# Reading a nanobody interface on a polyketide cyclase/dehydrase

The target is a polyketide cyclase/dehydrase sequence from Erythrobacter dokdonensis: MPSIWHLWTDPDTWGAWDGGPIQARAATPLGPGVEGVVVPQAGPEACFTIINWQPQRSYRFATRLPLARLIVDRAVVGECPVTIRHTVWFEGLLAPLWSAILGPGFRRALPSTLTRLVALAEMGGPQ

The starting binder is a 122-residue nanobody: QVQLQESGGGLVQAGGSLRLSCAASGRTDGIYAMGWFRQAPGKEREFVAAVVWSSGSTYNADSVKGRFTISRDNAKNTVSLQMNSLKPEDTAVYYCAAIVFSDRDRPGDDYWGQGTQVTVSS

This is the structural model for those sequences.
């Protein structure tokens, strides 16, 4: 339980479970309204904001895109056993464009991302 | 740093055709995509079509698929929208937009034209 929340809220761990090498610059631990920058392996930096913060239960990671934003919702949806859900979608004027370009990659990557996250949490995860 | 000039708007009867053009000038070397949006009176602006500069891939809103074709000319930094089978509901101000990514660790920027009126009479 605390291991999942720790992994979700410490950007320094994201490279280990969130689809390959990612670097992030933000206040740690994350909290409501925290802003930061993610640095993908290739391509430009992207600004993000933490919204809809519910401690130990959920938050949204909102990444800016031109004329749009990418939303990742990370939530605990059950507690015995702990059950988690990641949801990804696009909002804004260019959401149709970004969904067409980026959406297939997210649909393919989400299952393995969740598998890696759970594996790290069950092994006691890096602290 | 990018300036967009639109042309080609006007009045046309339903079922007719019209071609919009948009030329980009200034610092155009970072253009990622160019496209068209429209805003009808009393409605929110909506996406119409876009082309990604590097790949040439095009994307159209569902409401215009099969009727509108976006194309580009890299040598002229120009995007065009061929609008066929026009309907009265296509009446709107059409805006050209460009998305530019800087080489310096900065988020992308969007640039807009002033808009050109398209009116489709029944």

Residues are numbered sequentially along each chain, without an antibody numbering scheme. All structures and binding effects here are computed, and none is measured.

The target site is largely hydrophobic. P96, L97, W98, A100 and I101 are helical, while G43, P44, E45, P66, L67, L93 and L94 lie in loops. The binder's CDR1 and CDR2 meet the helical part, CDR3 reaches the loops, and framework residues F37, R45, F47 and W112 gather around target L93 and L94.

Every swap is in the binder. Each variant is built from and compared with the current lead, initially the starting design.

## 1. Positions 32, 101, 105 and 108

Problem: What happens when Y32V in CDR1 joins F101L, D105N and G108N in CDR3?

Solution: Predicted binding is reduced, and the lead stays. In the lead, Y32 rests on target W98, F101 covers target P44 and P66, D105 lies beside target E45, and G108 grazes target P66. The variant cannot be placed reliably. Losing two aromatic rings may cost packing, but no swap is isolated.

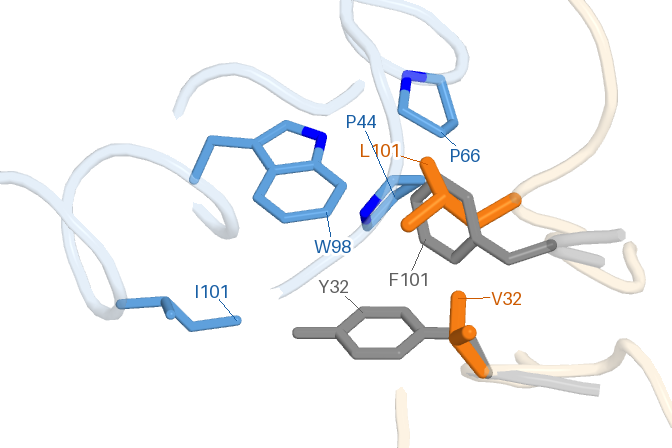
F101L and Y32V overlaid on the earlier pose near target P44, P66, W98 and I101, with old side chains gray, new ones orange and target residues blue. Here and below, any dashes link polar atoms that lie close in one sampled model; the text goes by what most predictions agree on, which may be fewer bonds.

## 2. Position 59

Problem: How does Y59K in CDR2 fare?

Solution: Predicted affinity increases greatly, and this variant becomes the lead. Y59 lies against target L97, A100 and I101, whereas K59 lies against P96 and L97. Lysine's flexible hydrocarbon stem may suit this edge of the helix while leaving its charge in water. Elsewhere, binder I99 gains contact with target L67, and binder D105 no longer crowds the like-charged target E45, so a shift in the wider fit may contribute.

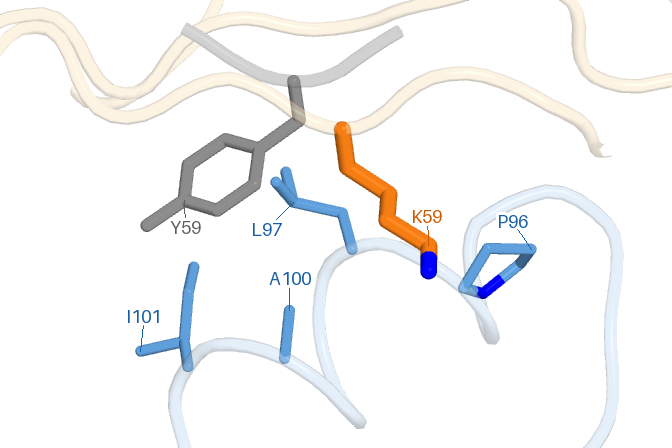
Y59K beside target P96, L97, A100 and I101.

## 3. Positions 105 and 110

Problem: What follows from replacing two CDR3 aspartates through D105R and D110L?

Solution: The pair is predicted to be strongly deleterious and is dropped. D105 only brushes target E45, and D110 sits against target L67. Arginine near glutamate and leucine near leucine look complementary, yet no dependable complex emerges. The old contacts do not explain why.

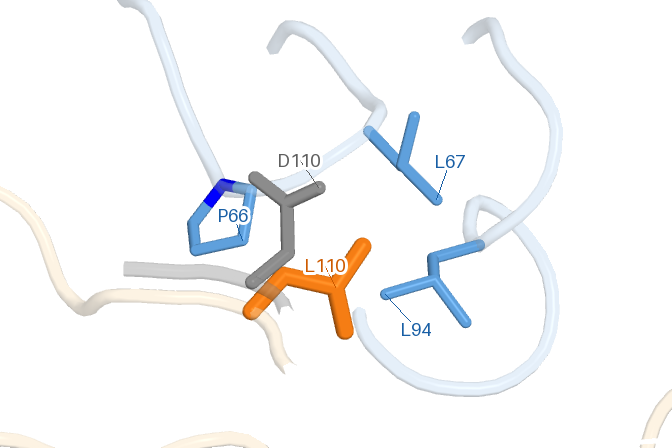
D110L near target P66, L67 and L94.

## 4. Position 110

Problem: What does D110N do alone in CDR3?

Solution: Predicted binding is essentially unchanged, so the lead stays. Asparagine touches target L67 just as aspartate does. With shape preserved, the negative charge appears dispensable.

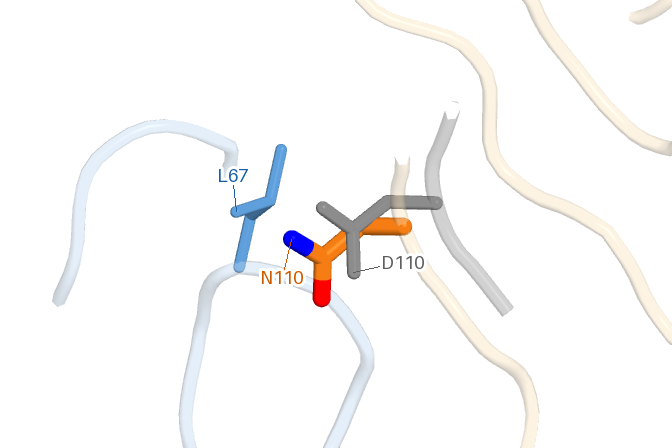
D110N beside target L67.

## 5. Positions 59, 99, 104 and 106

Problem: How does K59W in CDR2 work with I99Y, R104Q and R106V in CDR3?

Solution: The variant scores far below the lead and is set aside. K59 meets target P96 and L97, I99 nestles among target P66, L67 and L94, and both arginines skim the loop around target P44. The new placement is uncertain. Large rings may fit poorly at 59 or 99, though the arginine swaps could also matter.

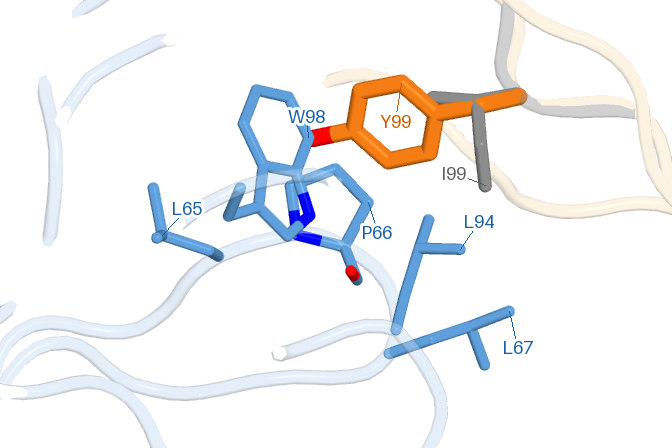
I99Y overlaid on the earlier pose among target L65, P66, L67, L94 and W98.

## 6. Positions 59, 99, 105 and 110

Problem: What about K59F in CDR2 with I99L, D105T and D110L in CDR3?

Solution: These swaps are expected to hurt badly, and none is kept. They alter the lead's contacts with the target helix, the L67 patch and E45 at once, leaving no trustworthy pose. Added hydrophobicity evidently is not enough, even on this oily surface.

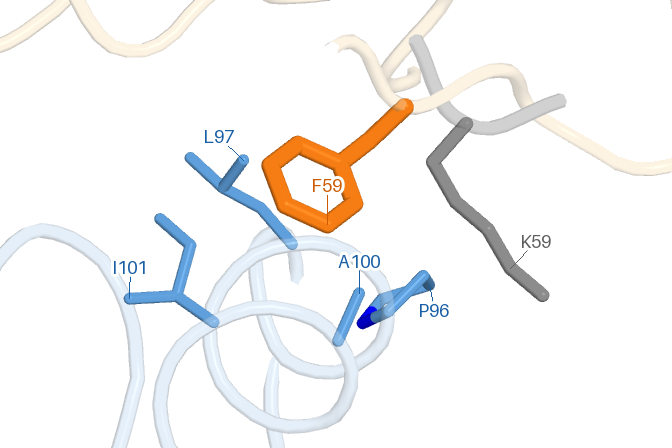
K59F near target P96, L97, A100 and I101.

## 7. Positions 32, 99, 107 and 108

Problem: What comes of Y32H in CDR1 with I99T, P107L and G108P in CDR3?

Solution: Predicted affinity decreases sharply, so the lead stands. Y32 covers target W98 and I101, and I99 meets target P66, L67 and L94, while P107 and G108 touch the target only lightly. The variant's pose is unresolved. Smaller, polar groups may cover those hydrophobic patches poorly, and moving a proline could reshape CDR3.

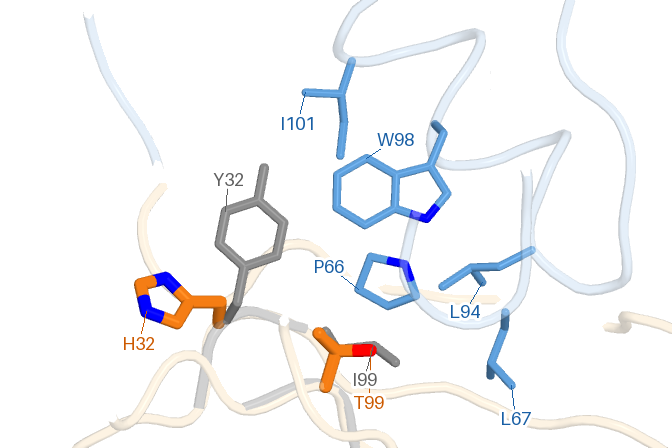
I99T and Y32H overlaid on the earlier pose near target P66, L67, L94, W98 and I101.

## 8. Positions 50 and 104

Problem: What is the effect of A50M in CDR2 with R104S in CDR3?

Solution: The combination is predicted to be neutral and is not adopted. A50 touches target L97, and the longer methionine also reaches L94. Serine, like the arginine it replaces, merely skirts target P44 and E45. The extra contact brings no evident net gain.

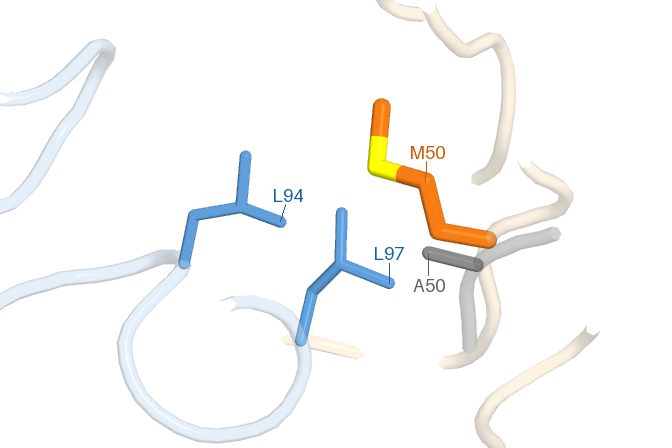
A50M beside target L94 and L97.

## 9. Positions 101, 104, 105 and 107

Problem: How does CDR3 respond to F101N, R104I, D105Y and P107K?

Solution: Predicted binding is greatly reduced, and the variant is discarded. In the lead, F101 spans target P44, P66 and W98, while the other three graze E45. Now Y105 leans on target P44, but N101, I104 and K107 hold no lasting contact. Losing the phenylalanine's hydrophobic coverage is a plausible cause.

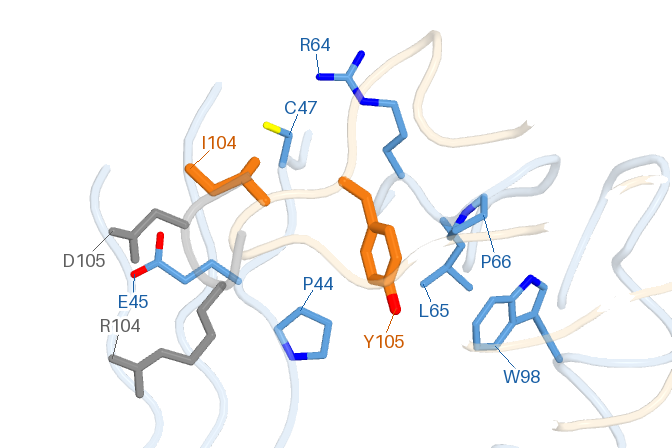
D105Y and R104I near target P44, E45, P66 and W98, with the old binder overlaid on the new pose.

## 10. Position 101

Problem: What does F101W in CDR3 change?

Solution: The variant scores level with the lead, which stays. Tryptophan covers the same target P44, P66 and W98. Binder V52 gains target L97, and binder P107 gains target R64 and L65, without clear benefit. Either aromatic side chain seems adequate.

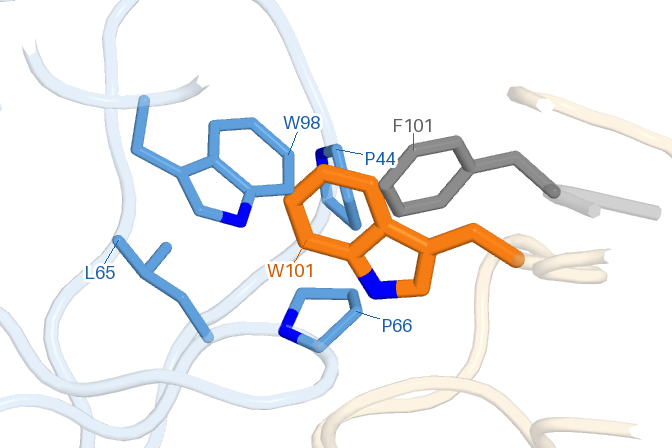
F101W among target P44, L65, P66 and W98.

## 11. Positions 32, 105, 107 and 110

Problem: How does Y32W in CDR1 combine with D105N, P107W and D110N in CDR3?

Solution: Predicted binding is improved, and all four swaps enter the lead. W32 retains target W98 and I101 and adds L97. Where D105 and P107 only brushed target E45, N105 forms a backbone-to-backbone hydrogen bond with it, and W107 spreads over target P44, P66 and W98. N110 keeps target L67.

Nearby, binder F101 gives up target W98, A50 loosens from target L97, and V52 shifts from target I101 to L97. Broader aromatic coverage may explain the gain, but the credit belongs to the set.

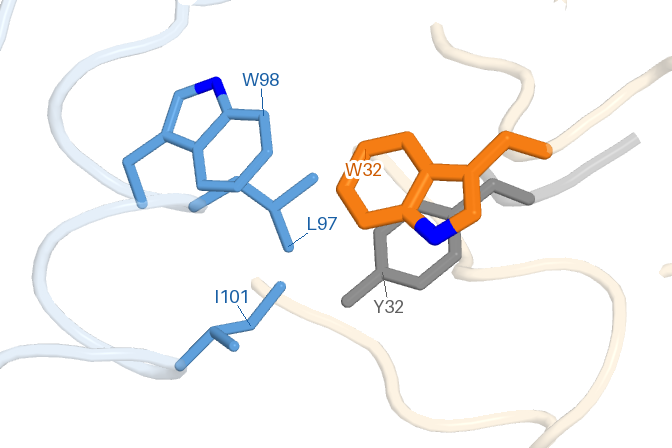
Y32W beside target L97, W98 and I101.

## 12. Positions 59, 99, 104 and 106

Problem: What results from K59E in CDR2 with I99V, R104Y and R106P in CDR3?

Solution: The variant falls far below the lead in predicted binding and is rejected. In the lead, K59 and I99 meet hydrophobic target residues, R104 grazes target P44, and R106 forms a salt bridge with target E45. No convincing pose remains. Shorter side chains, lost positive charge or a proline-constrained loop could each contribute.

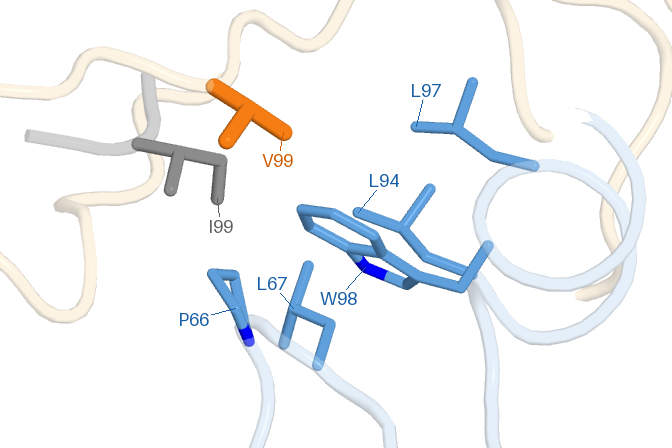
I99V near target P66, L67, L94, L97 and W98.

## 13. Positions 50 and 52

Problem: How do A50P and V52L in CDR2 fare?

Solution: They are expected to hurt severely, so the lead is retained. A50 lightly touches target L94 and L97, and V52 rests on L97. The variant has no reliable placement. Since methionine is tolerated at 50 in variant 8, proline's backbone constraint or crowding at 52 seems likelier than bulk at 50.

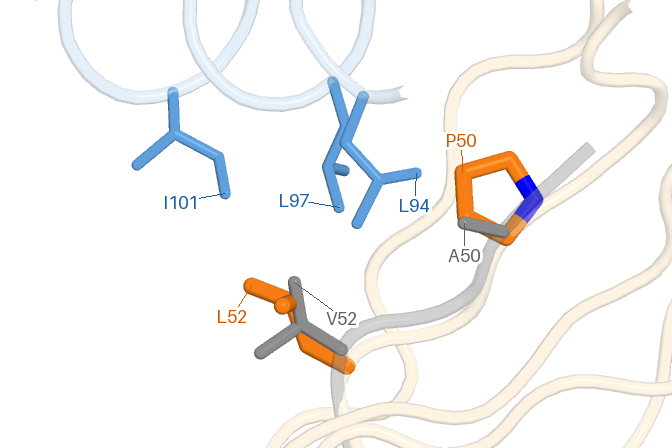
V52L and A50P near target L94, L97 and I101.

## 14. Positions 102 and 106

Problem: What happens with S102R and R106H in CDR3?

Solution: The pair is predicted to be beneficial, and both swaps join the lead. Neither serine nor arginine at 102 holds a stable target contact. H106 only brushes target P44 and E45, giving up R106's salt bridge with E45. These contacts do not explain the gain, but they suggest the bridge is dispensable.

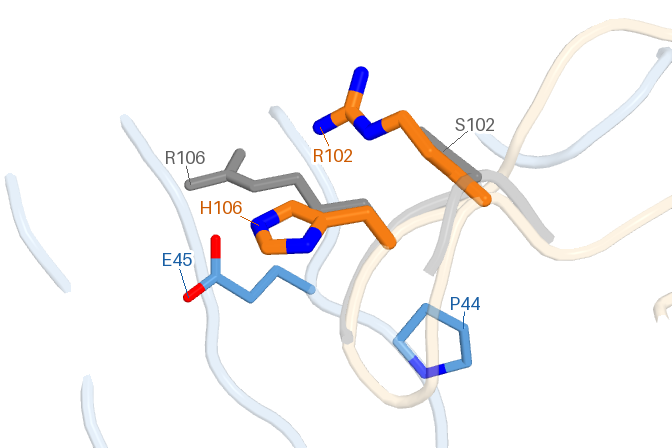
R106H and S102R with target P44 and E45.

## 15. Positions 50, 105, 107 and 110

Problem: What does A50S in CDR2 do alongside N105L, W107F and N110F in CDR3?

Solution: Predicted affinity drops steeply, and the lead stays. A50 grazes target L94 and L97, N105 hydrogen-bonds to target E45 through its backbone, W107 covers target P44, P66 and W98, and N110 meets target L67. The new pose is undetermined. A smaller ring at 107 or a disturbed CDR3 shape may be responsible.

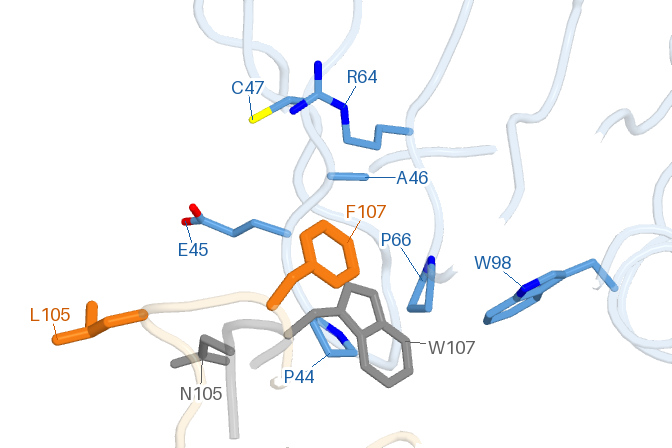
W107F and N105L overlaid on the earlier pose near target P44, E45, P66 and W98.

## The resulting design

Variant 14 is the best overall, with a confidently modelled interface and predicted binding far above the start. It carries Y32W, Y59K, S102R, D105N, R106H, P107W and D110N.

Its sequence is: QVQLQESGGGLVQAGGSLRLSCAASGRTDGIWAMGWFRQAPGKEREFVAAVVWSSGSTKNADSVKGRFTISRDNAKNTVSLQMNSLKPEDTAVYYCAAIVFRDRNHWGDNYWGQGTQVTVSS

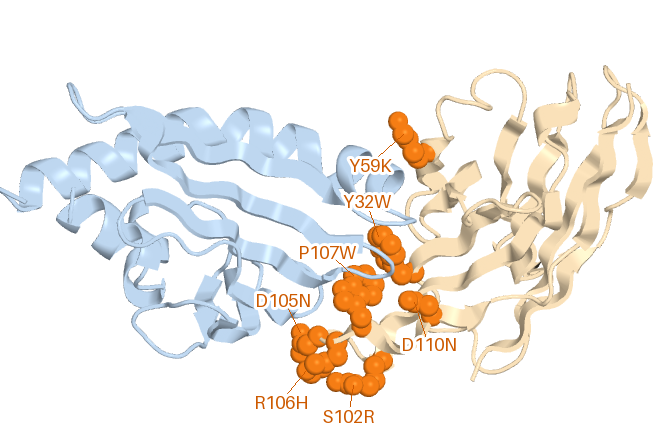
The final complex, with the target pale blue, the binder pale orange and side chains differing from the start as orange spheres.

## What this target wants

The predictions favor well-fitted hydrophobic coverage. Binder W32 and V52 meet the target helix, with K59, the clearest single gain, beside target P96 and L97. Binder W107 spans target P44, P66 and W98, supported by an aromatic side chain at 101. Binder I99 meets target P66, L67 and L94, and the unchanged framework residues F37, R45, F47 and W112 complete the patch around target L93 and L94.

Small polar side chains suit binder positions 105 and 110, and a salt bridge to target E45 appears unnecessary. The predictions disfavor variants that replace I99 or K59, lose the aromatic at 101, introduce prolines, or put bulky hydrophobic groups at 110. These warnings come largely from combined swaps, so each individual one remains tentative.